# Fitting a nanobody to a Bacillales metallophosphoesterase

How does a binder grip a surface where oily side chains lie among acids? This site on a Bacillales metallophosphoesterase poses that problem: covering hydrocarbon generally pays, while stripping water from a charge has a cost. We compare a ranked series of nanobody variants, each made from the best so far, the working design. Nothing here is measured; structures and outcomes alike are computed predictions.

Target sequence: MLTKEKILLDSKVVQKPGNIVSDMDGEKVMLNIDNGNYYNLGEIGGVIWEMIKEPISIERLIYMLMEEFDVEKKDCESHLISFLTNLSSECLIEVLNR

Starting nanobody: QLQLVETGGGLVKPGGSLRLSCVVSGFDVRSNEMAWVRQAPGKELEWVSSIIALFKRTYYEDSVKGRFTISTDNAKNTLYLQMSSLKPEDTAVYYCARIIFVLGRIDYWGQGTQVTVSS

Predicted structure:
Amino acid sequence: MLTKEKILLDSKVVQKPGNIVSDMDGEKVMLNIDNGNYYNLGEIGGVIWEMIKEPISIERLIYMLMEEFDVEKKDCESHLISFLTNLSSECLIEVLNR
Amino acid sequence: QLQLVETGGGLVKPGGSLRLSCVVSGFDVRSNEMAWVRQAPGKELEWVSSIIALFKRTYYEDSVKGRFTISTDNAKNTLYLQMSSLKPEDTAVYYCARIIFVLGRIDYWGQGTQVTVSS
């Protein structure tokens, strides 16, 4: 397991390949082909997953979520970083610090 | 250091109401996925309801929709379950839980509070 890189506002994130995603009553469940694990992204996590199909900065992700869900910036930031940290710890995304 | 403490259980007649509370310390309920789960005697653990207060999203198991309401008081860092129109099949130990984003697993539980619905 790789040491986690810190996720910063100017970091970019992107999906790693090798996941099969199913929609189950508006919530997304994901199977990673390499490790055989199922992941429950849920409704909100599914929205975030779709937003990171191509590299995108954390700051831009926050903006997109604020538009979608009418949430304040600092609250959105806290939730997003927590969610992305869990994805990174499971090796489901790549964090690009430049 | 993380604690979840449920209260509000008790004995109630069918058709009655109860409000369960869960006081949380060590993390914010607002920005986490919080859930109520229950276990009836001799049965497996059953998910009841979840809330992500930050995004104003609530989710309910089909058998409790319209009867139960999950909510938070973020200033008191407290999770609630308002239960109405209670039925004998709602009898269970109810647990307050935190669900890990992405993993869908519970990482912290309370001690549980007993709800008994009986004539």

Numbering runs sequentially along each chain, not by an antibody scheme, and every swap is in the binder.

## CDR1 and CDR2 against the helices

Take S31G with Y59G. Binder S31 grazes target H79, while Y59 rests on target E43 and hydrogen-bonds to it. Claim: this variant is predicted to bind better than the start. Agree or disagree?

Result: Disagree; predicted binding is worse, and no reliable pose emerges. Losing the tyrosine's hold on E43 is a plausible cause, though the two swaps cannot be separated.

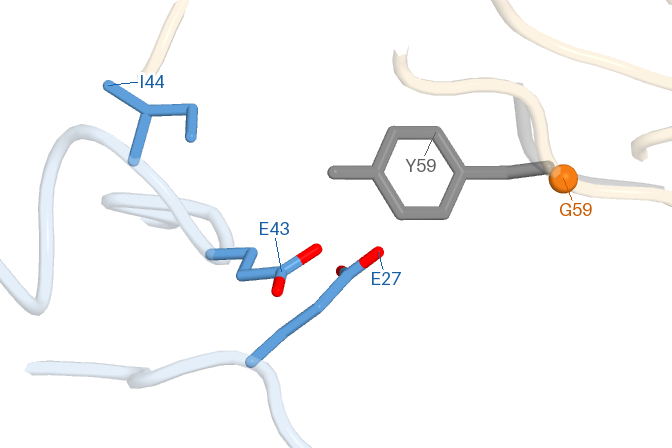
Y59G near target E27, E43 and I44, with the old side chain gray, the new orange and target residues blue. Only one of the repeated predictions is pictured each time, with dashes for its possible hydrogen bonds; some don't hold up in repeat predictions, and the text doesn't count them.

Now try S31V alone, replacing the serine that brushes target H79. Is the predicted binding stronger or weaker?

Result: Much stronger in the model, and S31V enters the working design. Valine lightly touches target D75, S78 and H79, and binder R57 gains contact with target I44. A larger side chain may fit better here, but such light contacts hardly explain the size of the gain.

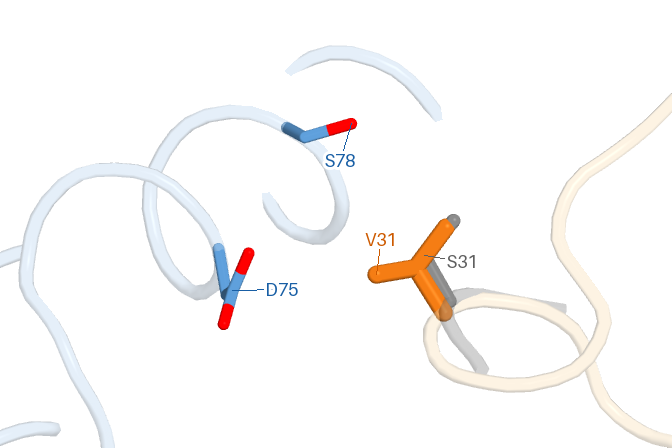
S31V beside target D75 and S78.

Next come I52T and F55M. Binder I52 just reaches target I44, while F55 nestles among target I44, F69, V71 and H79. Is the predicted effect on affinity positive, negative or null?

Result: Strongly negative, with no dependable pose. Both swaps plausibly weaken packing around I44, but this pair cannot apportion the blame.

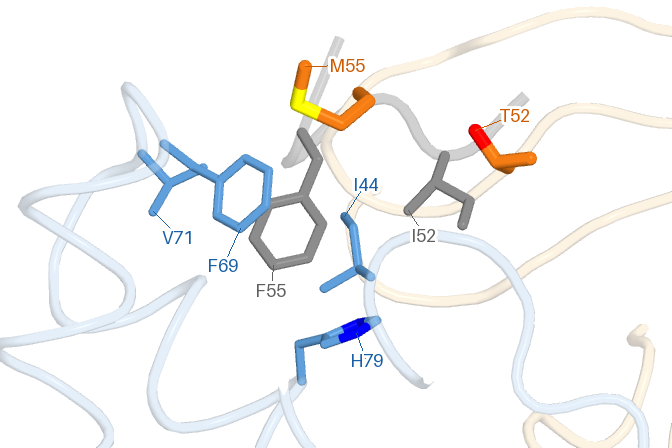
I52T and F55M among target I44, F69, V71 and H79.

## CDR3 and the strand edge

Binder V102 lies against target Y39, F83, N86 and L87, and its backbone hydrogen-bonds to that of target N40. If you tried V102G, what would you anticipate?

Result: Essentially no predicted change, so valine stays. Glycine only skims the patch, and binder R57 leaves target I44. However, binder F101 reaches I44, L103 meets target N86, and R105 forms a salt bridge with target E90, which may compensate.

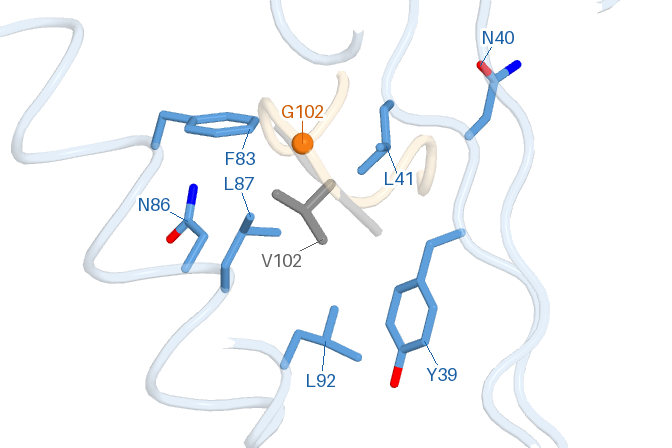
V102G facing target Y39, N40, F83, N86 and L87.

Binder F101 presses on target H79 and F83, with a backbone hydrogen bond to target N86. Claim: F101L improves predicted binding. Agree or disagree?

Result: Agree; the computed gain is large, and F101L is carried forward. Leucine keeps those contacts, and the backbone of binder V31 gains a hydrogen bond to H79, although binder D28 nears the like charge of target D75. Perhaps the smaller side chain lets the loops settle better.

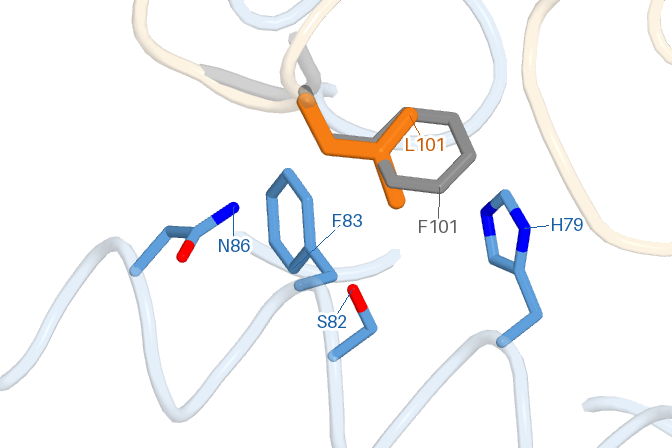
F101L against target H79, S82, F83 and N86.

## Around target H79 and D75

I52Y puts an aromatic ring where binder isoleucine only brushes target I44 and H79. Should we expect a stronger or weaker binder?

Result: Far weaker, by prediction. Tyrosine packs against both residues, and binder K56 gains a salt bridge to target D70. The D28 repulsion disappears too, but so do V31's bond to H79 and R57's contact with I44. The ring may wedge its neighbors out of place.

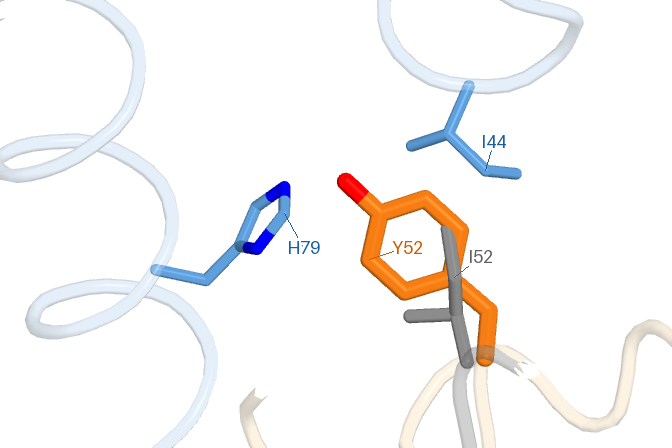
I52Y beside target I44 and H79.

Consider R30V with L54G. Binder R30 forms a salt bridge with target D75, and L54 covers target V71, D75 and H79. Is the computed effect on affinity positive, negative or null?

Result: Positive, and both swaps join the working design. Each new residue makes only glancing contact, but binder I52 now packs against target I44 and H79, F55 reaches target C76, and D28 no longer crowds D75. Removing bulk may let CDR2 seat more closely, though neither swap can take sole credit.

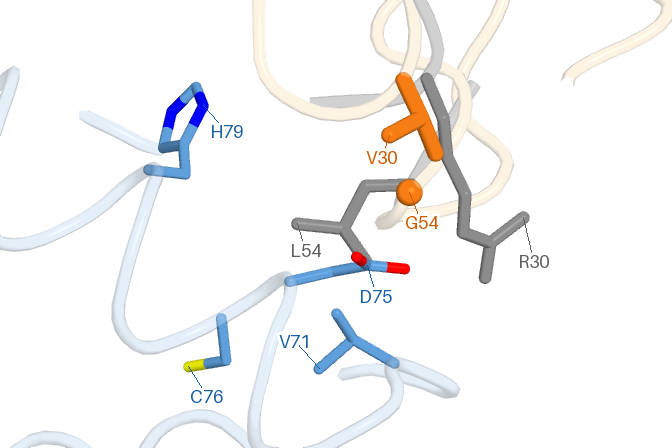
R30V and L54G near target V71, D75, C76 and H79.

Binder F55 now contacts target I44, F69, V71, C76 and H79, while L101 lies on target H79, S82 and F83. What would you anticipate from F55Q with L101Y?

Result: A steep predicted decline, without a trustworthy pose. Glutamine brings a polar amide to an oily patch, and tyrosine restores bulk at 101; either could be responsible.

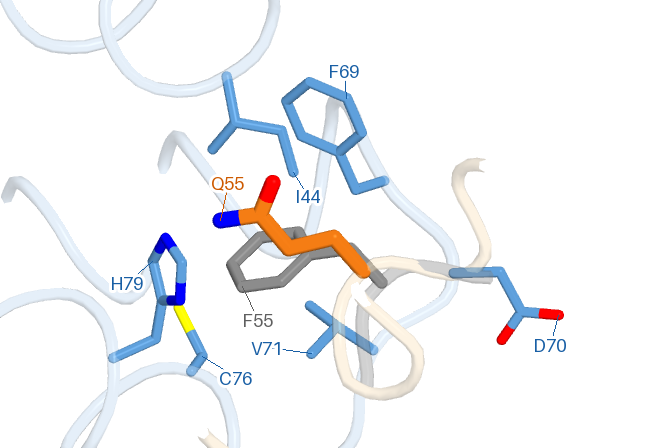
F55Q laid onto the earlier design's pose, among target I44, F69, V71, C76 and H79.

Binder G54 skims target D70, V71, E72 and D75. Claim: G54D makes a better predicted binder. Agree or disagree?

Result: Disagree; modelled binding is far worse. Aspartate touches D75 and hydrogen-bonds to target H79, while binder I52 loses H79 and L101 loses target S82. Added bulk probably unseats the loop, and an acid among acids may compound the trouble.

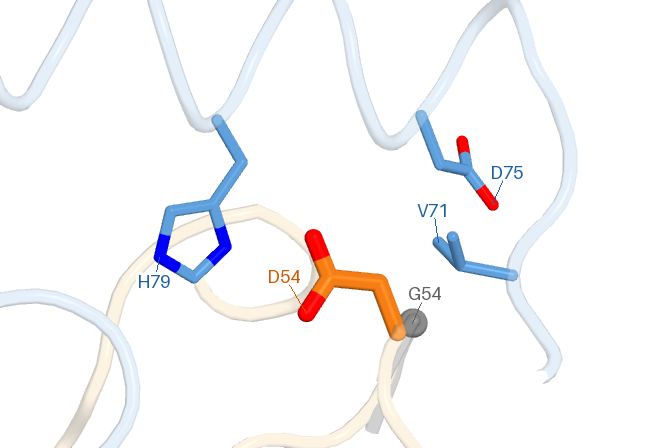
G54D beside target V71, D75 and H79.

## The faces of CDR3 and CDR2

Binder L103 leans on target Y39 and E90, and L103I shifts its branch point. Is predicted binding stronger or weaker?

Result: Neither; it is about on par, and leucine stays. Isoleucine meets the same partners, suggesting that exact shape matters little here.

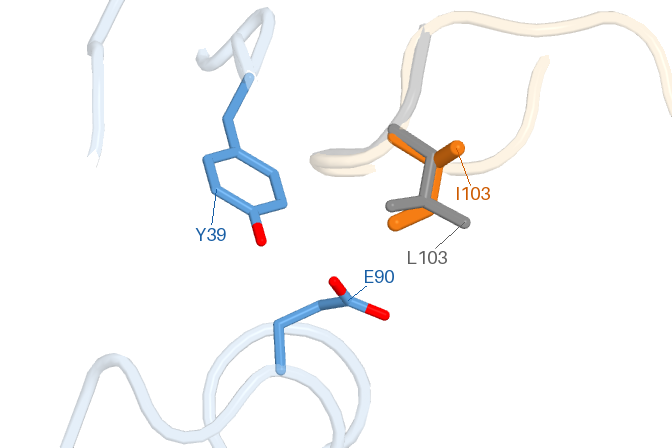
L103I against target Y39 and E90.

Now take F55M alone, replacing the ring that sits among target I44, F69, V71, C76 and H79. Is the effect on modelled affinity positive, negative or null?

Result: Strongly negative, and no convincing pose remains. This swap suffices for a large loss without I52T. Since methionine is also hydrophobic, the patch seems to need the breadth and rigidity of a ring.

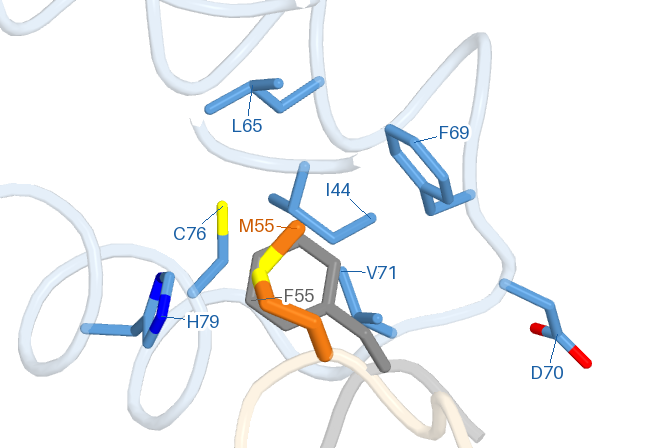
F55M among target I44, F69, V71, C76 and H79.

Binder R57 pairs its charge with target E43 and lies along target I44 and F69, while I100 grazes target N86. What would you expect from R57Y with I100R?

Result: A decline in predicted binding. Y57 hydrogen-bonds to E43 and still touches I44, but the salt bridge is gone and binder Y59 loses its hold on E43. R100 scarcely meets N86. The disruption around E43 is the likelier cause, though it is not isolated.

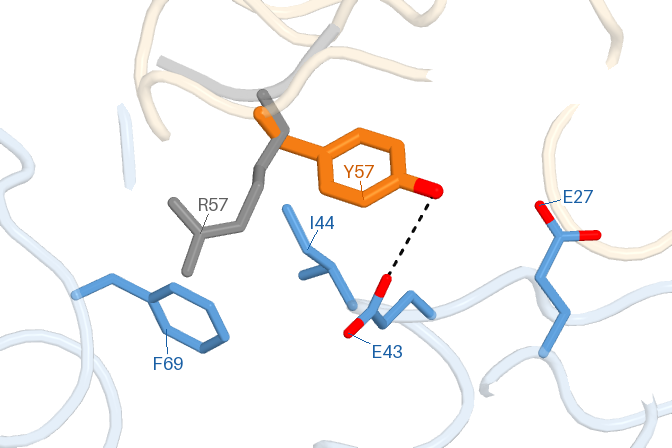
R57Y near target E27, E43, I44 and F69.

Pair V30T with V102G. Binder V30 hardly reaches target D75, whereas V102 contacts target Y39, F83, N86 and L87 and bonds to the N40 backbone. Claim: predicted binding improves. Agree or disagree?

Result: Disagree; it is about equal, so neither swap is kept. T30 and G102 touch only lightly, and binder L101 loses target S82. Binder I100 and L103 settle on N86, and R105 again pairs with target E90, suggesting that CDR3 can redistribute its contacts.

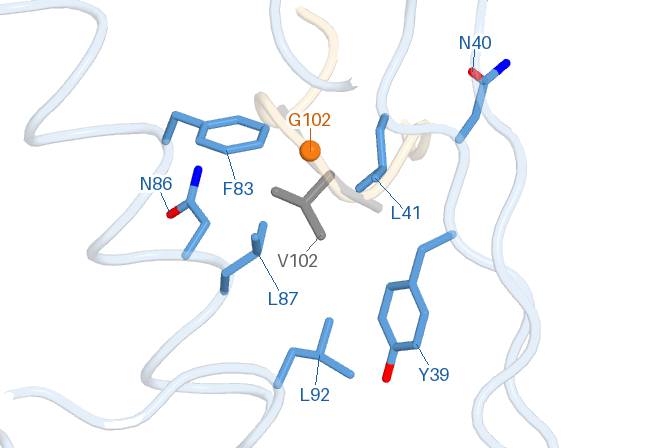
V102G beside target Y39, N40, L41, F83 and L87.

## The acidic rim and target S78

Combine V31T and G54Y. Binder V31 rests on target D75 and S78, its backbone bonded to H79, while G54 skirts the target's acidic loop. Stronger or weaker in the prediction?

Result: Much weaker. Tyrosine contacts D75 and hydrogen-bonds to H79, but T31 has no stable contact, binder I52 loses target I44, and K56 loses its packing and salt bridge with target D70. Bulk at 54 plausibly displaces CDR2.

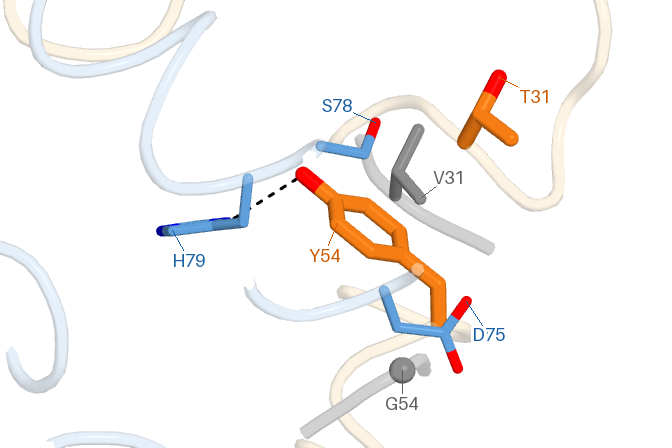
V31T and G54Y near target D75, S78 and H79.

G54K offers a positive charge where binder glycine brushes target D70, V71, E72 and D75. Is the predicted effect on affinity positive, negative or null?

Result: Strongly negative, with no reliable pose to inspect. Both charges fare badly here, so limited room or glycine's backbone flexibility is a better explanation than electrostatics.

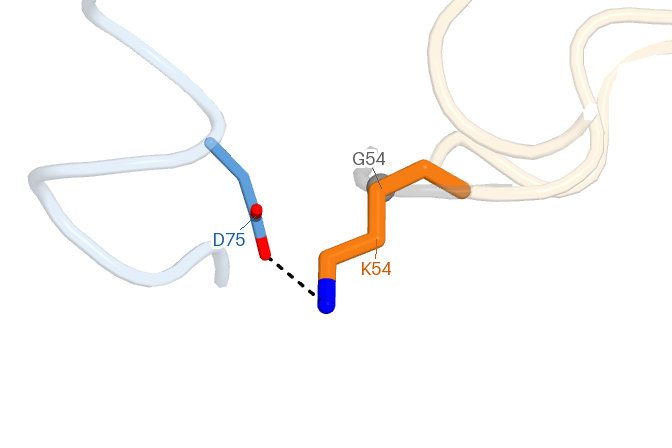
G54K beside target D75.

Return to binder V31, on target D75 and S78 with its backbone bond to H79. What would you anticipate from V31T alone?

Result: Essentially no change in modelled binding, and valine remains. Threonine keeps only the S78 contact, which apparently suffices. This points to G54Y as the main liability in the earlier pair.

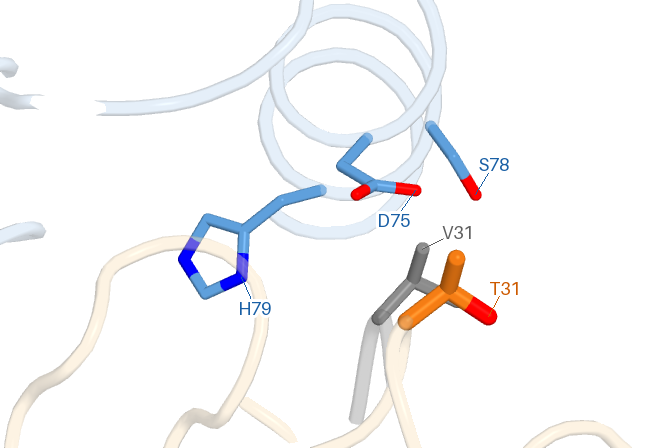
V31T near target D75, S78 and H79.

V31H puts a polar ring in place of that same valine on target D75 and S78. Claim: it is predicted to bind better. Agree or disagree?

Result: Disagree; it is about level and is not adopted. Histidine touches both residues and hydrogen-bonds to D75, without the backbone bond to target H79. Valine, threonine and histidine all reach S78, which may be what matters.

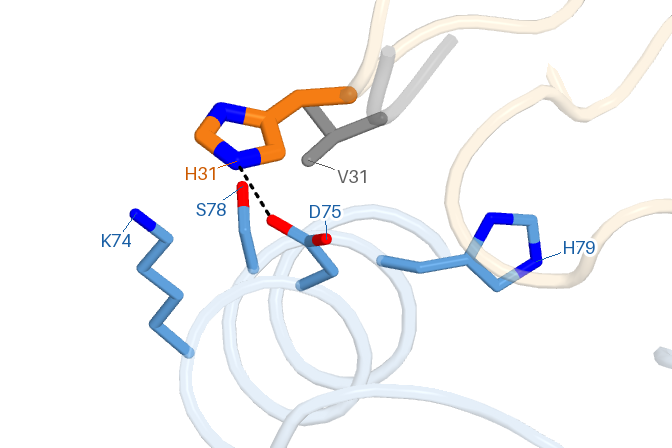
V31H among target K74, D75, S78 and H79.

## The two flanks of the site

L103F enlarges the binder leucine lying on target Y39 and E90. Is the variant predicted to be stronger or weaker?

Result: Neither, and the working design is unchanged. Phenylalanine keeps both partners and adds target N86, while binder L101 loses target S82. The gain and loss may cancel at this accommodating position.

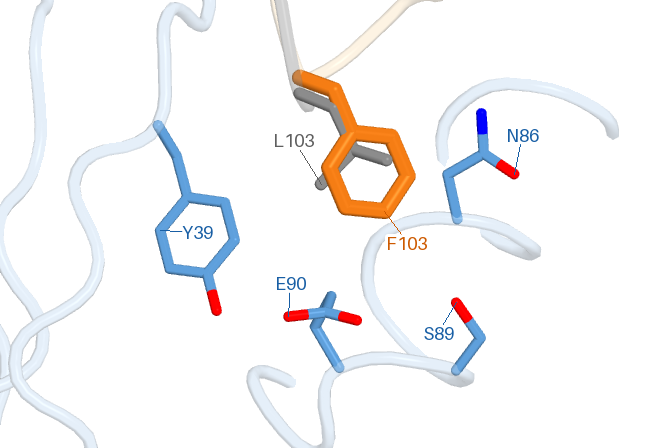
L103F beside target Y39, N86, S89 and E90.

Take G54K with L101Y. Binder G54 skims the target's acidic loop, and L101 sits on target H79, S82 and F83. Is the computed effect on affinity positive, negative or null?

Result: Strongly negative, with no credible pose. G54K does this alone, so we cannot tell what L101Y contributes.

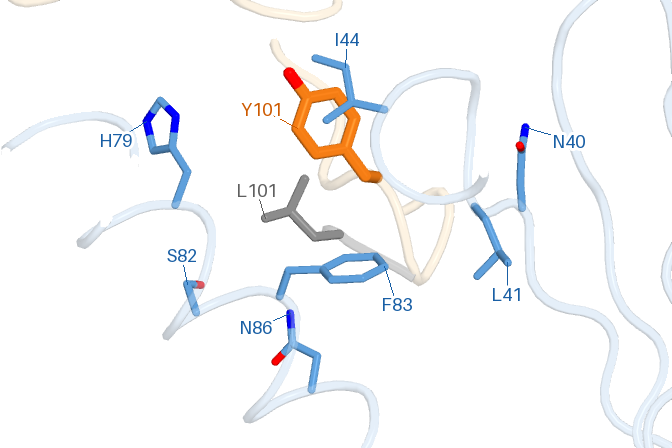
L101Y among target I44, H79, S82, F83 and N86.

## What this target wants

The best design carries R30V, S31V, L54G and F101L. It is predicted to bind far better than the start, with a confidently modelled interface.

Final sequence: QLQLVETGGGLVKPGGSLRLSCVVSGFDVVVNEMAWVRQAPGKELEWVSSIIAGFKRTYYEDSVKGRFTISTDNAKNTLYLQMSSLKPEDTAVYYCARIILVLGRIDYWGQGTQVTVSS

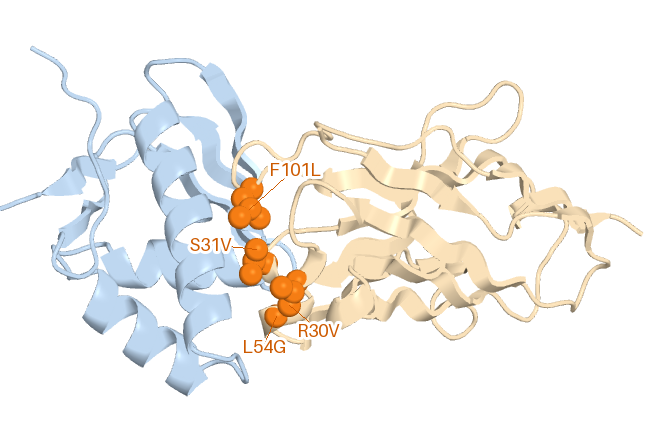
The whole final complex, target pale blue and binder pale orange, with side chains that differ from the start as orange spheres.

The predictions favor phenylalanine at binder position 55, against target I44, F69, V71, C76 and H79, and leucine over phenylalanine at 101, against target H79, S82 and F83. Around this core they favor keeping partners for the acids: binder R57 and Y59 for target E43, and K56 for target D70, though none is swapped alone.

They also favor isoleucine at binder position 52, glycine at 54, and a residue at 31 that reaches target S78, such as valine, threonine or histidine. Position 102 tolerates valine or glycine, and 103 accepts leucine, isoleucine or phenylalanine.

They disfavor losing the ring at 55, tyrosine at 52, and charged or bulky residues at 54. At this site, an added contact seems to help only when the neighboring residues can keep their own fit.